Q: The target is a cupin type-1 domain-containing protein from Dothideomycetidae, possibly just one domain of it: MAFKSTNLKERVDTVQEHWHPQHILTLNSSHSIKVASIKGDFVWHSHPDTDELFYCVSGGPFRIELCTSATSPQEAETKGPDETVNLRIGDVFCVPKAMQHRPMADVETGIMLIEKVGTVNTGERERDERTKDVPESAGK

The starting binder is an antibody Fv: VH: QVQLVQSGAEVKKPGASVKVSCKAFGYKITGQSMHWVRQAPGQGLEWVGNIHASKDITRYAQKFQGRVTMTRDTSISTAYMELSRLRSDDTAVYYCARIGAGRGNALASWGQGTMVTVSS VL: DIQMTQSPSSVSASVGDRVTIACQASQYIDYNLNWYQQRPGKAPQLLIYKATSLQSGVPSRFSGSGSGTDFTLTINSLQPEDFATYYCQQSNDVPTTFGGGTKLEIK

In silico complex, binder last:
């Protein structure tokens, strides 16, 4: 068994936690192709050294808010979005490097991402509550 | 406090089936994926399969495909693993374990284990 | 399937020593590597998740490092209660897979 394909929808269906991209394969030793399951609003962030391609695999539509005038997540949060991109299944959009953006999904949505290897999903900022460690305890 | 409490030890003959239960206390069973991991005496950890938290999807390790079924009953916060056509090399402690929120699919909570012994 | 190679298979050390355990994935898994401690007769317990993050209640003498394919668990100032078997596990792919384990014995 030397060569196999990966079905993106099947792979997304194995993703267990929202907003936690899972690596599928490396392209040219430089870019990672990942899948994620998303629901709710992410945080404003940017990736100064990589474009970030989004592709809607399942569920959706979802949207990406952009703040093209902001140079930091704090500024983007204060100003709010100046552009919004909607993605339905099959749509692709590439967020340019250094652009402040915030993906948002009202329903559980499967996505594919392409970006440089080693990219952290919150970009240049430290962990926030979407990626924070949570207590193990669960309320009743 | 998240606790996973498993059913008691089982002794089975080859060819029989076993159904191990894992009851969750302090959280809803549907909130996080449940995994089953076994450990033969003196051996390492071996993943058996999982049941997805929000989708009705199961995945099994290839060596168990066709012999294992994983289910859950959300009304009583209980997950189940049933392994059929048992053989002596299925003798192991079977653990349920769930992923922790914000833990990147790490298995943050483990049941106490259920010893299943298969002998003639 | 992603194979996880763990080394050494056993190590003897004294209380107060620094111990390192290596784990290598057969393919790129980003930071999706977790570490568990299993004391004799007990279920495994999560120590480290996402390669470097310390689980709640785990003493700070435990730390994890690495990304991609090469990872290390470090125990600084070894204590008697650290006598256990340690497992790495990749959680990037299903099936999730474990290393073969490292038994830590106290001299």
């Amino acid at each position: 068994m030397a060569f196999k394909s990966t079905n993106l929808k099947e792979r997304v269906d194995t993703v267990q936690e929202h907003w936690h991209p899972q690596h599928i394969l490396t392209l040219n030793s430089s870019h990672s192709i990942k899948v994620a399951s998303i629901k709710g609003d992410f945080v404003w962030h940017s990736h100064p050294d990589t474009d970030e391609l989004f592709y809607c695999v399942s569920g959706g539509p979802f949207r990406i808010e952009l703040c093209t005038s902001a140079t930091s997540p704090q500024e983007a949060e204060t100003k709010g979005p100046d552009e919004t991109v909607n993605l339905r299944i099959g749509d692709v959009f590439c967020v340019p490097k250094a652009m402040q953006h915030r993906p948002m999904a009202d329903v559980e949505t499967g996505i594919m991402l392409i970006e440089k290897v080693g990219t952290v999903n919150t970009g240049e900022r430290e962990r926030d509550e979407r990626t924070k460690d949570v207590p193990e305890s669960a309320g009743k | 406090q998240v606790q996973l409490v498993q059913s008691g030890a089982e002794v089975k003959k080859p060819g029989a089936s076993v159904k191990v239960s894992c009851k969750a206390f302090g959280y809803k069973i549907t909130g996080q994926s449940m995994h089953w991991v076994r450990q033969a005496p003196g051996q390492g950890l071996e993943w058996v399969g999982n049941i997805h938290a929000s989708k009705d999807i199961t995945r099994y390790a290839q060596k168990f495909q066709g012999r294992v079924t994983m289910t859950r009953d959300t009304s009583i916060s209980t997950a189940y693993m049933e392994l059929s056509r048992l053989r002596s090399d299925d003798t192991a402690v079977y653990y349920c374990a769930r992923i922790g929120a914000g833990r990147g699919n790490a298995l943050a909570s483990w049941g106490q284990g259920t010893m299943v012994t298969v002998s003639s | 399937d992603i194979q996880m190679t763990q080394s050494p298979s056993s190590v003897s050390a004294s209380v107060g020593d620094r111990v390192t355990i290596a784990c290598q994935a057969s393919q790129y898994i980003d930071y999706n590597l977790n570490w568990y401690q299993q004391r004799p007769g007990k279920a495994p317990q999560l120590l480290i998740y996402k390669a470097t993050s310390l689980q709640s209640g785990v003493p700070s003498r435990f730390s994890g490092s690495g990304s991609g394919t090469d990872f290390t668990l470090t125990i600084n100032s070894l204590q008697p209660e650290d006598f256990a078997t340690y497992y790495c596990q990749q959680s990037n792919d299903v099936p999730t897979t474990f290393g073969g384990g490292t038994k830590l014995e106290i001299k």

Where do they meet?

A: The heavy chain (HC) covers target Asp13 to Glu17, where a helix runs into a loop, and reaches target Asp133. The light chain (LC) meets target Arg11, Thr14, His20, His23 and Lys34, among others. Numbering is sequential along each chain and follows no antibody scheme. All structures and binding effects here are computed rather than measured, and may be mistaken.

Q: What does LC N92Q, in CDR-L3, do?

A: It underperforms the starting design in silico. LC Asn92 lies against target His23 and hydrogen-bonds to that residue's backbone, while its own backbone bonds to target Arg11. With glutamine, the binder cannot be placed reliably. The amide is retained but sits one carbon farther out, so reach probably matters.

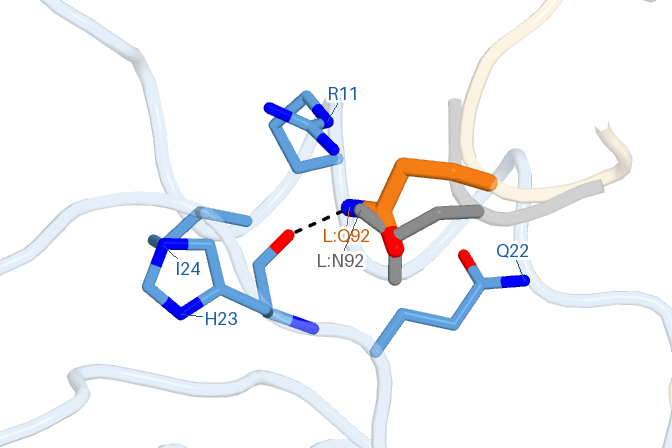
LC N92Q beside target Arg11, Gln22 and His23, with the old side chain gray, the new one orange and target residues blue. These views use one predicted model apiece and draw its polar contacts as dashes; the description keeps to bonds found in a majority of the models.

Q: And HC G31E, in CDR-H1?

A: That is a predicted gain, and it becomes the parent, the design that later replacements build on. Neither glycine nor glutamate holds a steady contact with the target. Elsewhere, HC Arg103 lets go of target Val134, and LC Tyr49 stops resting against target Asp133. The contacts do not explain the gain.

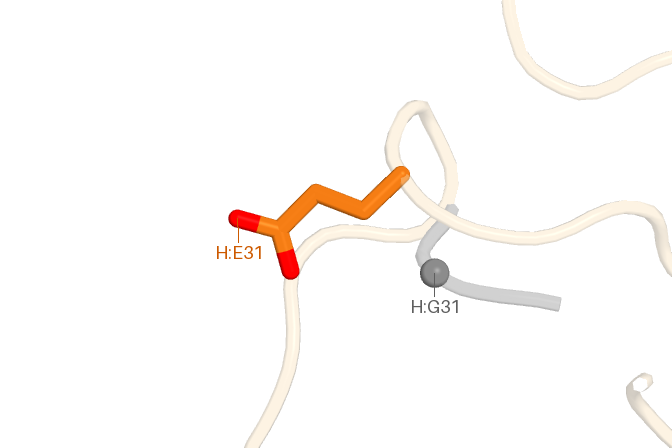
HC G31E, with no target residue near enough to draw.

Q: How does LC T52V fare?

A: It comes out about level in silico, so the parent stays. Neither threonine nor the similarly sized, nonpolar valine engages the target consistently from this CDR-L2 position, which fits the indifference.

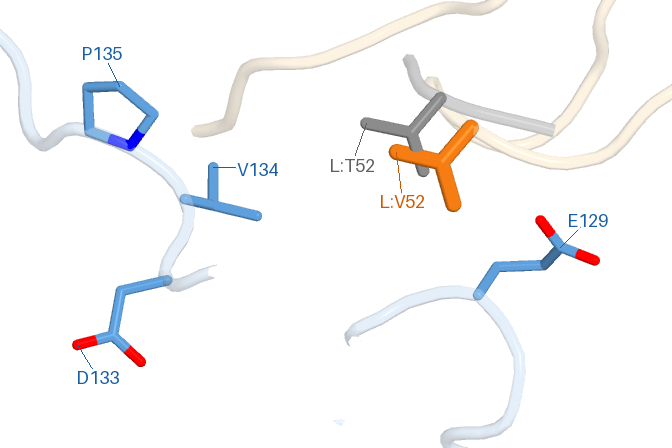
LC T52V with target Glu129, Asp133, Val134 and Pro135.

Q: What about an aromatic ring in CDR-L3, LC N92Y?

A: The predicted loss is large. Where asparagine bonds to target Arg11 and His23, tyrosine yields no dependable model of the complex. The ring may be too bulky to sit so near the target's strand.

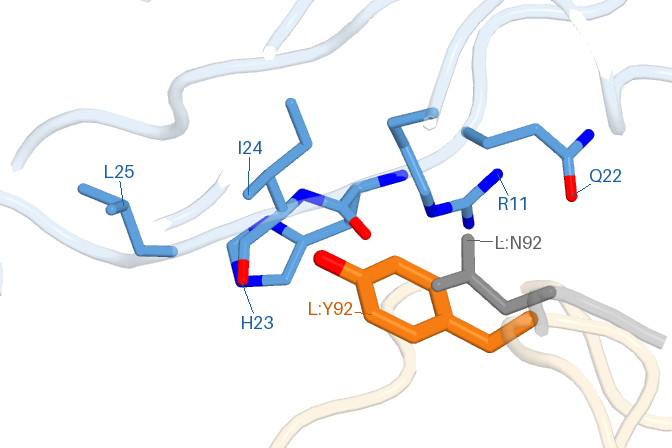
LC N92Y laid onto the parent's pose, with target Arg11 and Gln22 to Leu25.

Q: What happens with HC G100L, in CDR-H3?

A: It underperforms the parent in silico. Glycine only grazes target Glu17, and leucine does no more. The binder shifts, and the backbone of HC Asn105 picks up a hydrogen bond to that glutamate. Leucine may disturb the loop's shape without adding useful packing.

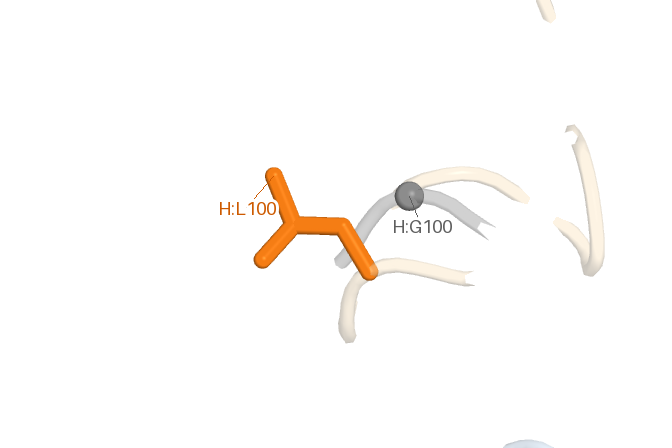
HC G100L, with no target residue within drawing range.

Q: And HC G104T, in the same loop?

A: This step brings a large predicted loss. The glycine's backbone hydrogen-bonds to target Glu17, whereas with threonine the binder's placement is uncertain. A branched side chain could crowd the target or resist a backbone shape that glycine adopts easily.

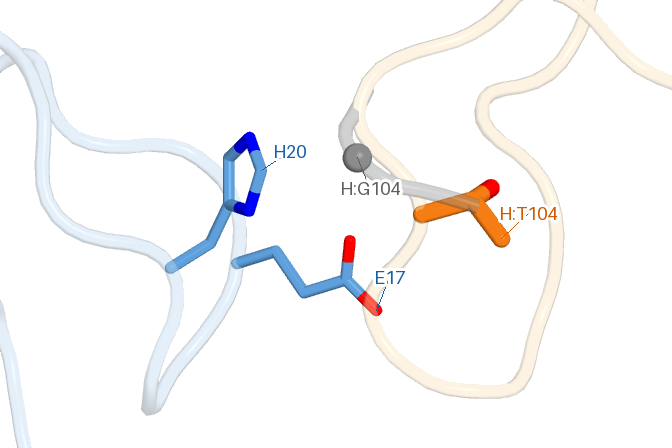
HC G104T overlaid on the parent's pose, near target Glu17 and His20.

Q: What comes of LC V94W, in CDR-L3?

A: It outperforms the parent in silico and is carried forward with HC G31E. Valine only brushes target Thr14 and Gln16, while tryptophan lies against both and hydrogen-bonds to Thr14. Its broad ring, which carries an NH donor, seems to fill space that valine leaves open.

Elsewhere, HC Lys55 gains a bond to the backbone of target Asp13, HC Asn105 bonds to target Gln22, and HC Gln1 meets target Ala138. The salt bridge from LC Asp93 to target Arg11 is lost.

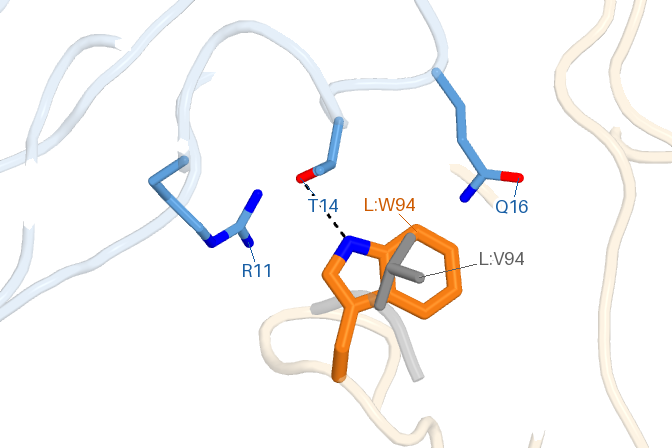
LC V94W with target Arg11, Thr14 and Gln16.

Q: How about HC S33T, in CDR-H1?

A: It underperforms by a wide margin in silico. Serine both touches target Gln16 and hydrogen-bonds to it, and threonine keeps only the touch. HC Asn50 also loses its bond to that glutamine, and HC Lys55 its bond to the backbone of target Asp13. The extra methyl probably upsets a closely fitted polar network, and salt bridges gained with target Arg11 and Asp133 do not make up for it.

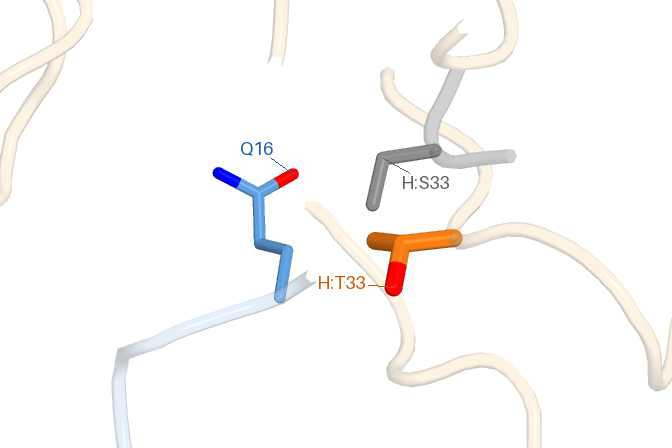
HC S33T next to target Gln16.

Q: What does HC R98Y do, at the base of CDR-H3?

A: It gives a large predicted loss. In the parent, HC Arg98 forms a salt bridge with target Asp133. Tyrosine is uncharged and finds no lasting partner on the target. The missing charge pair is a likely cause, though hydrogen bonds to target Asp13 and Gln22 also disappear elsewhere.

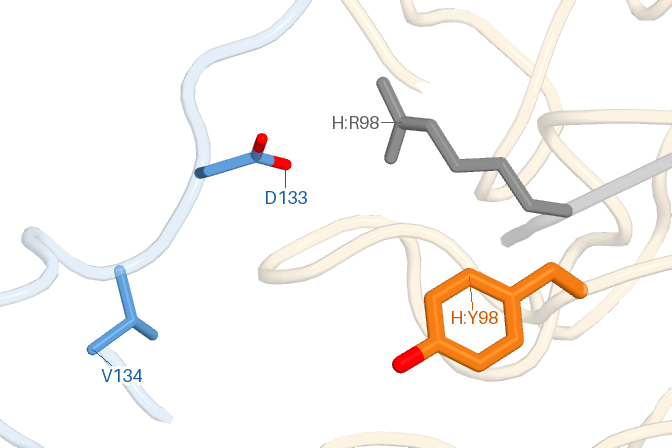
HC R98Y with target Asp133 and Val134.

Q: And HC G104L?

A: The variant falls far below the parent in silico. In this parent the glycine just skims target Glu17 and His20, and leucine leaves no trustworthy bound arrangement. Since polar threonine and nonpolar leucine both do badly, the trouble is probably room or backbone shape more than polarity.

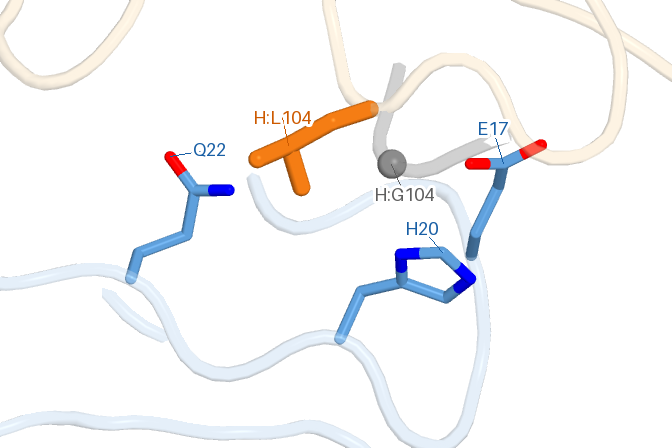
HC G104L near target Glu17, His20 and Gln22.

Q: What about HC I99P, also in CDR-H3?

A: That is a predicted loss. Isoleucine rests against target Gln16, while proline leaves it and makes only glancing contact with target Glu136. Hydrogen bonds from HC His35 to target Gln16 and from HC His52 to the backbone of target Val15 go too, although His52 now touches Gln16. Proline's constrained backbone may distort the pocket around that glutamine.

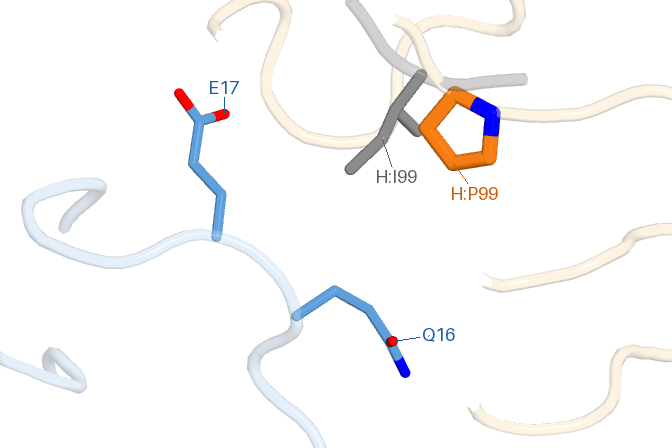
HC I99P with target Gln16 and Glu17.

Q: How does HC N105H, farther along that loop, compare?

A: It far outperforms the parent in silico and is kept, joining HC G31E and LC V94W. Asparagine touches target Gln16 and hydrogen-bonds to Gln22. Histidine nestles among target Val15, Gln16, His20 and Gln22, and bonds to the Gln16 backbone instead. HC His52 also comes against Gln16. A flat, polar ring appears to suit this hollow, adding surface while still offering a hydrogen bond.

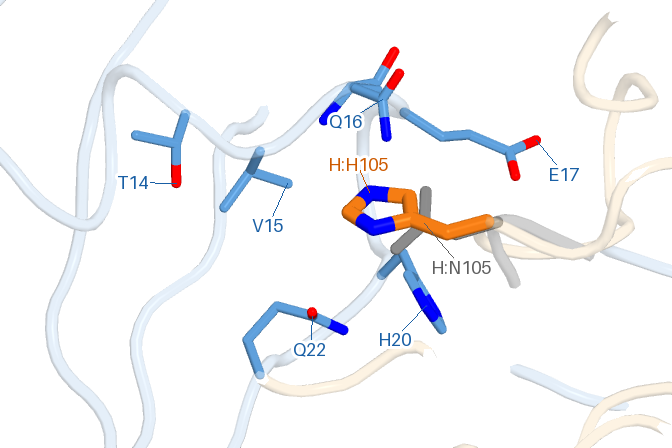
HC N105H with target Val15, Gln16, His20 and Gln22.

Q: And HC R59Q, in CDR-H2?

A: The prediction is essentially unchanged, and the parent keeps arginine. Both side chains lean on target Thr14, so the charge seems dispensable. Elsewhere, changes may cancel out. For example, HC His105 gains a backbone bond to target His20 as LC Asn32 loses its bond there, and HC Ile57 meets target Asp13 while HC Ser33 loses its bond to target Gln16.

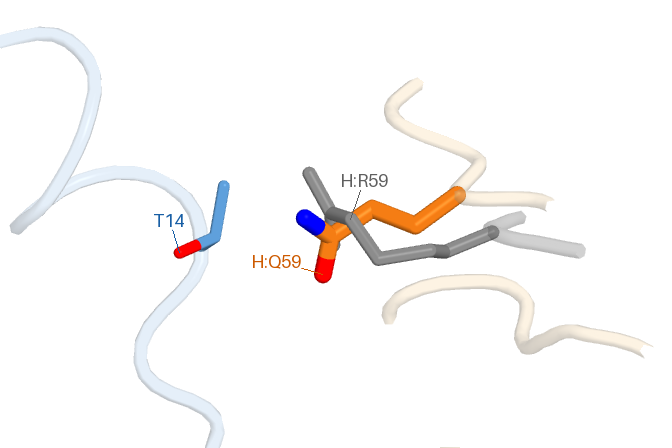
HC R59Q beside target Thr14.

Q: What does LC N92D do?

A: It underperforms heavily in silico. Aspartate keeps asparagine's contacts with target Arg11 and His23, and LC Asp93 even regains its salt bridge to Arg11, so the contacts do not account for the result. One possibility is that a negative charge is costly beside the target's backbone. Taken with glutamine and tyrosine, this suggests the position needs both compactness and neutrality.

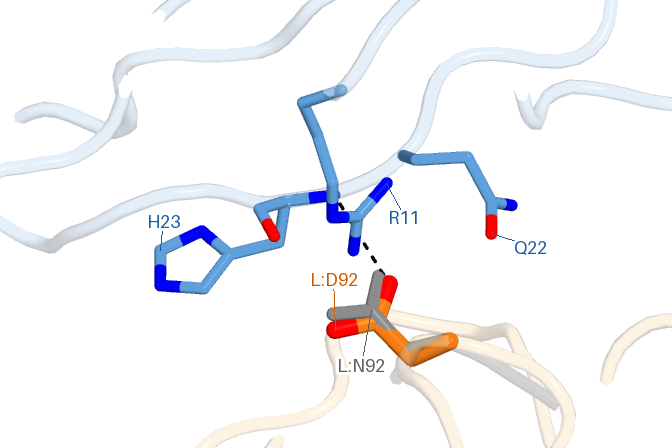
LC N92D with target Arg11, Gln22 and His23.

Q: And LC Y31R, in CDR-L1?

A: It roughly ties with the parent in silico and is not adopted. Tyrosine lies against target Glu124 and hydrogen-bonds to it. Arginine settles against target Val120 instead of pairing with that acid. HC Arg103 gains a bond to the backbone of target Thr131, and LC Asn32 loses its bond to target His20, in what looks like an even trade.

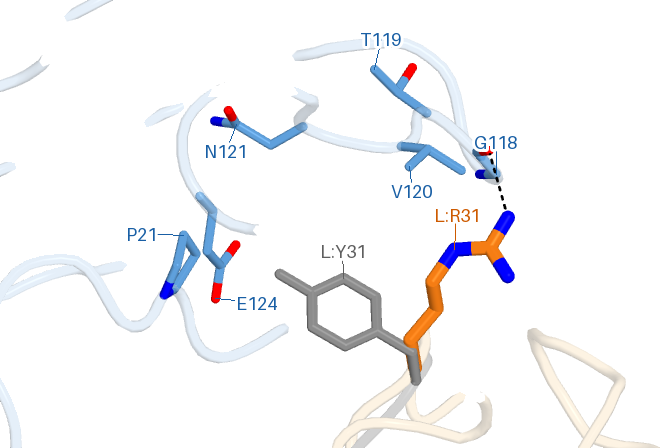
LC Y31R with target Pro21, Val120, Asn121 and Glu124.

Q: Which design ranks best overall?

A: The one carrying HC G31E/N105H and LC V94W. It far outperforms the start in silico, and its interface is predicted with confidence: VH: QVQLVQSGAEVKKPGASVKVSCKAFGYKITEQSMHWVRQAPGQGLEWVGNIHASKDITRYAQKFQGRVTMTRDTSISTAYMELSRLRSDDTAVYYCARIGAGRGHALASWGQGTMVTVSS VL: DIQMTQSPSSVSASVGDRVTIACQASQYIDYNLNWYQQRPGKAPQLLIYKATSLQSGVPSRFSGSGSGTDFTLTINSLQPEDFATYYCQQSNDWPTTFGGGTKLEIK

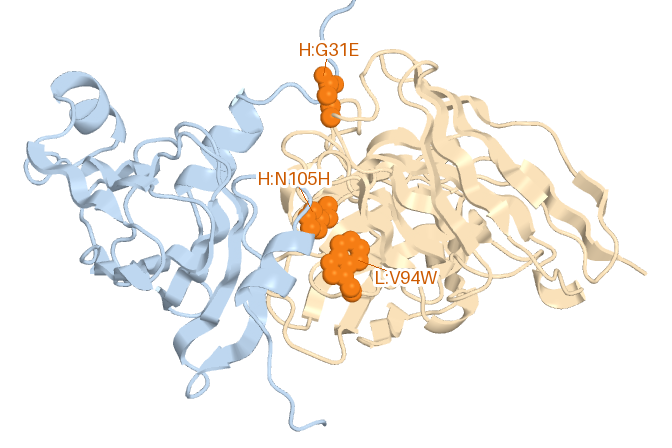
The whole final complex, with the target pale blue, the binder pale orange and side chains that differ from the start as orange spheres.

Q: So what does this target want from a binder?

A: The predictions favor a close fit around target Gln16: hydrogen bonds from HC Ser33, His35 and Asn50, nonpolar support from HC Ile99, and rings that can both pack and hydrogen-bond, namely histidine at HC 105 and tryptophan at LC 94. They also favor arginine at HC 98 opposite target Asp133, and a short, neutral asparagine at LC 92 against target His23. Glutamate is preferred to glycine at HC 31 for no evident reason, while HC 59, LC 31 and LC 52 tolerate the replacements tried.

They disfavor giving up the glycines at HC 100 and especially HC 104, branching at HC 33, proline at HC 99, losing the salt bridge at HC 98, and extra length, bulk or negative charge at LC 92.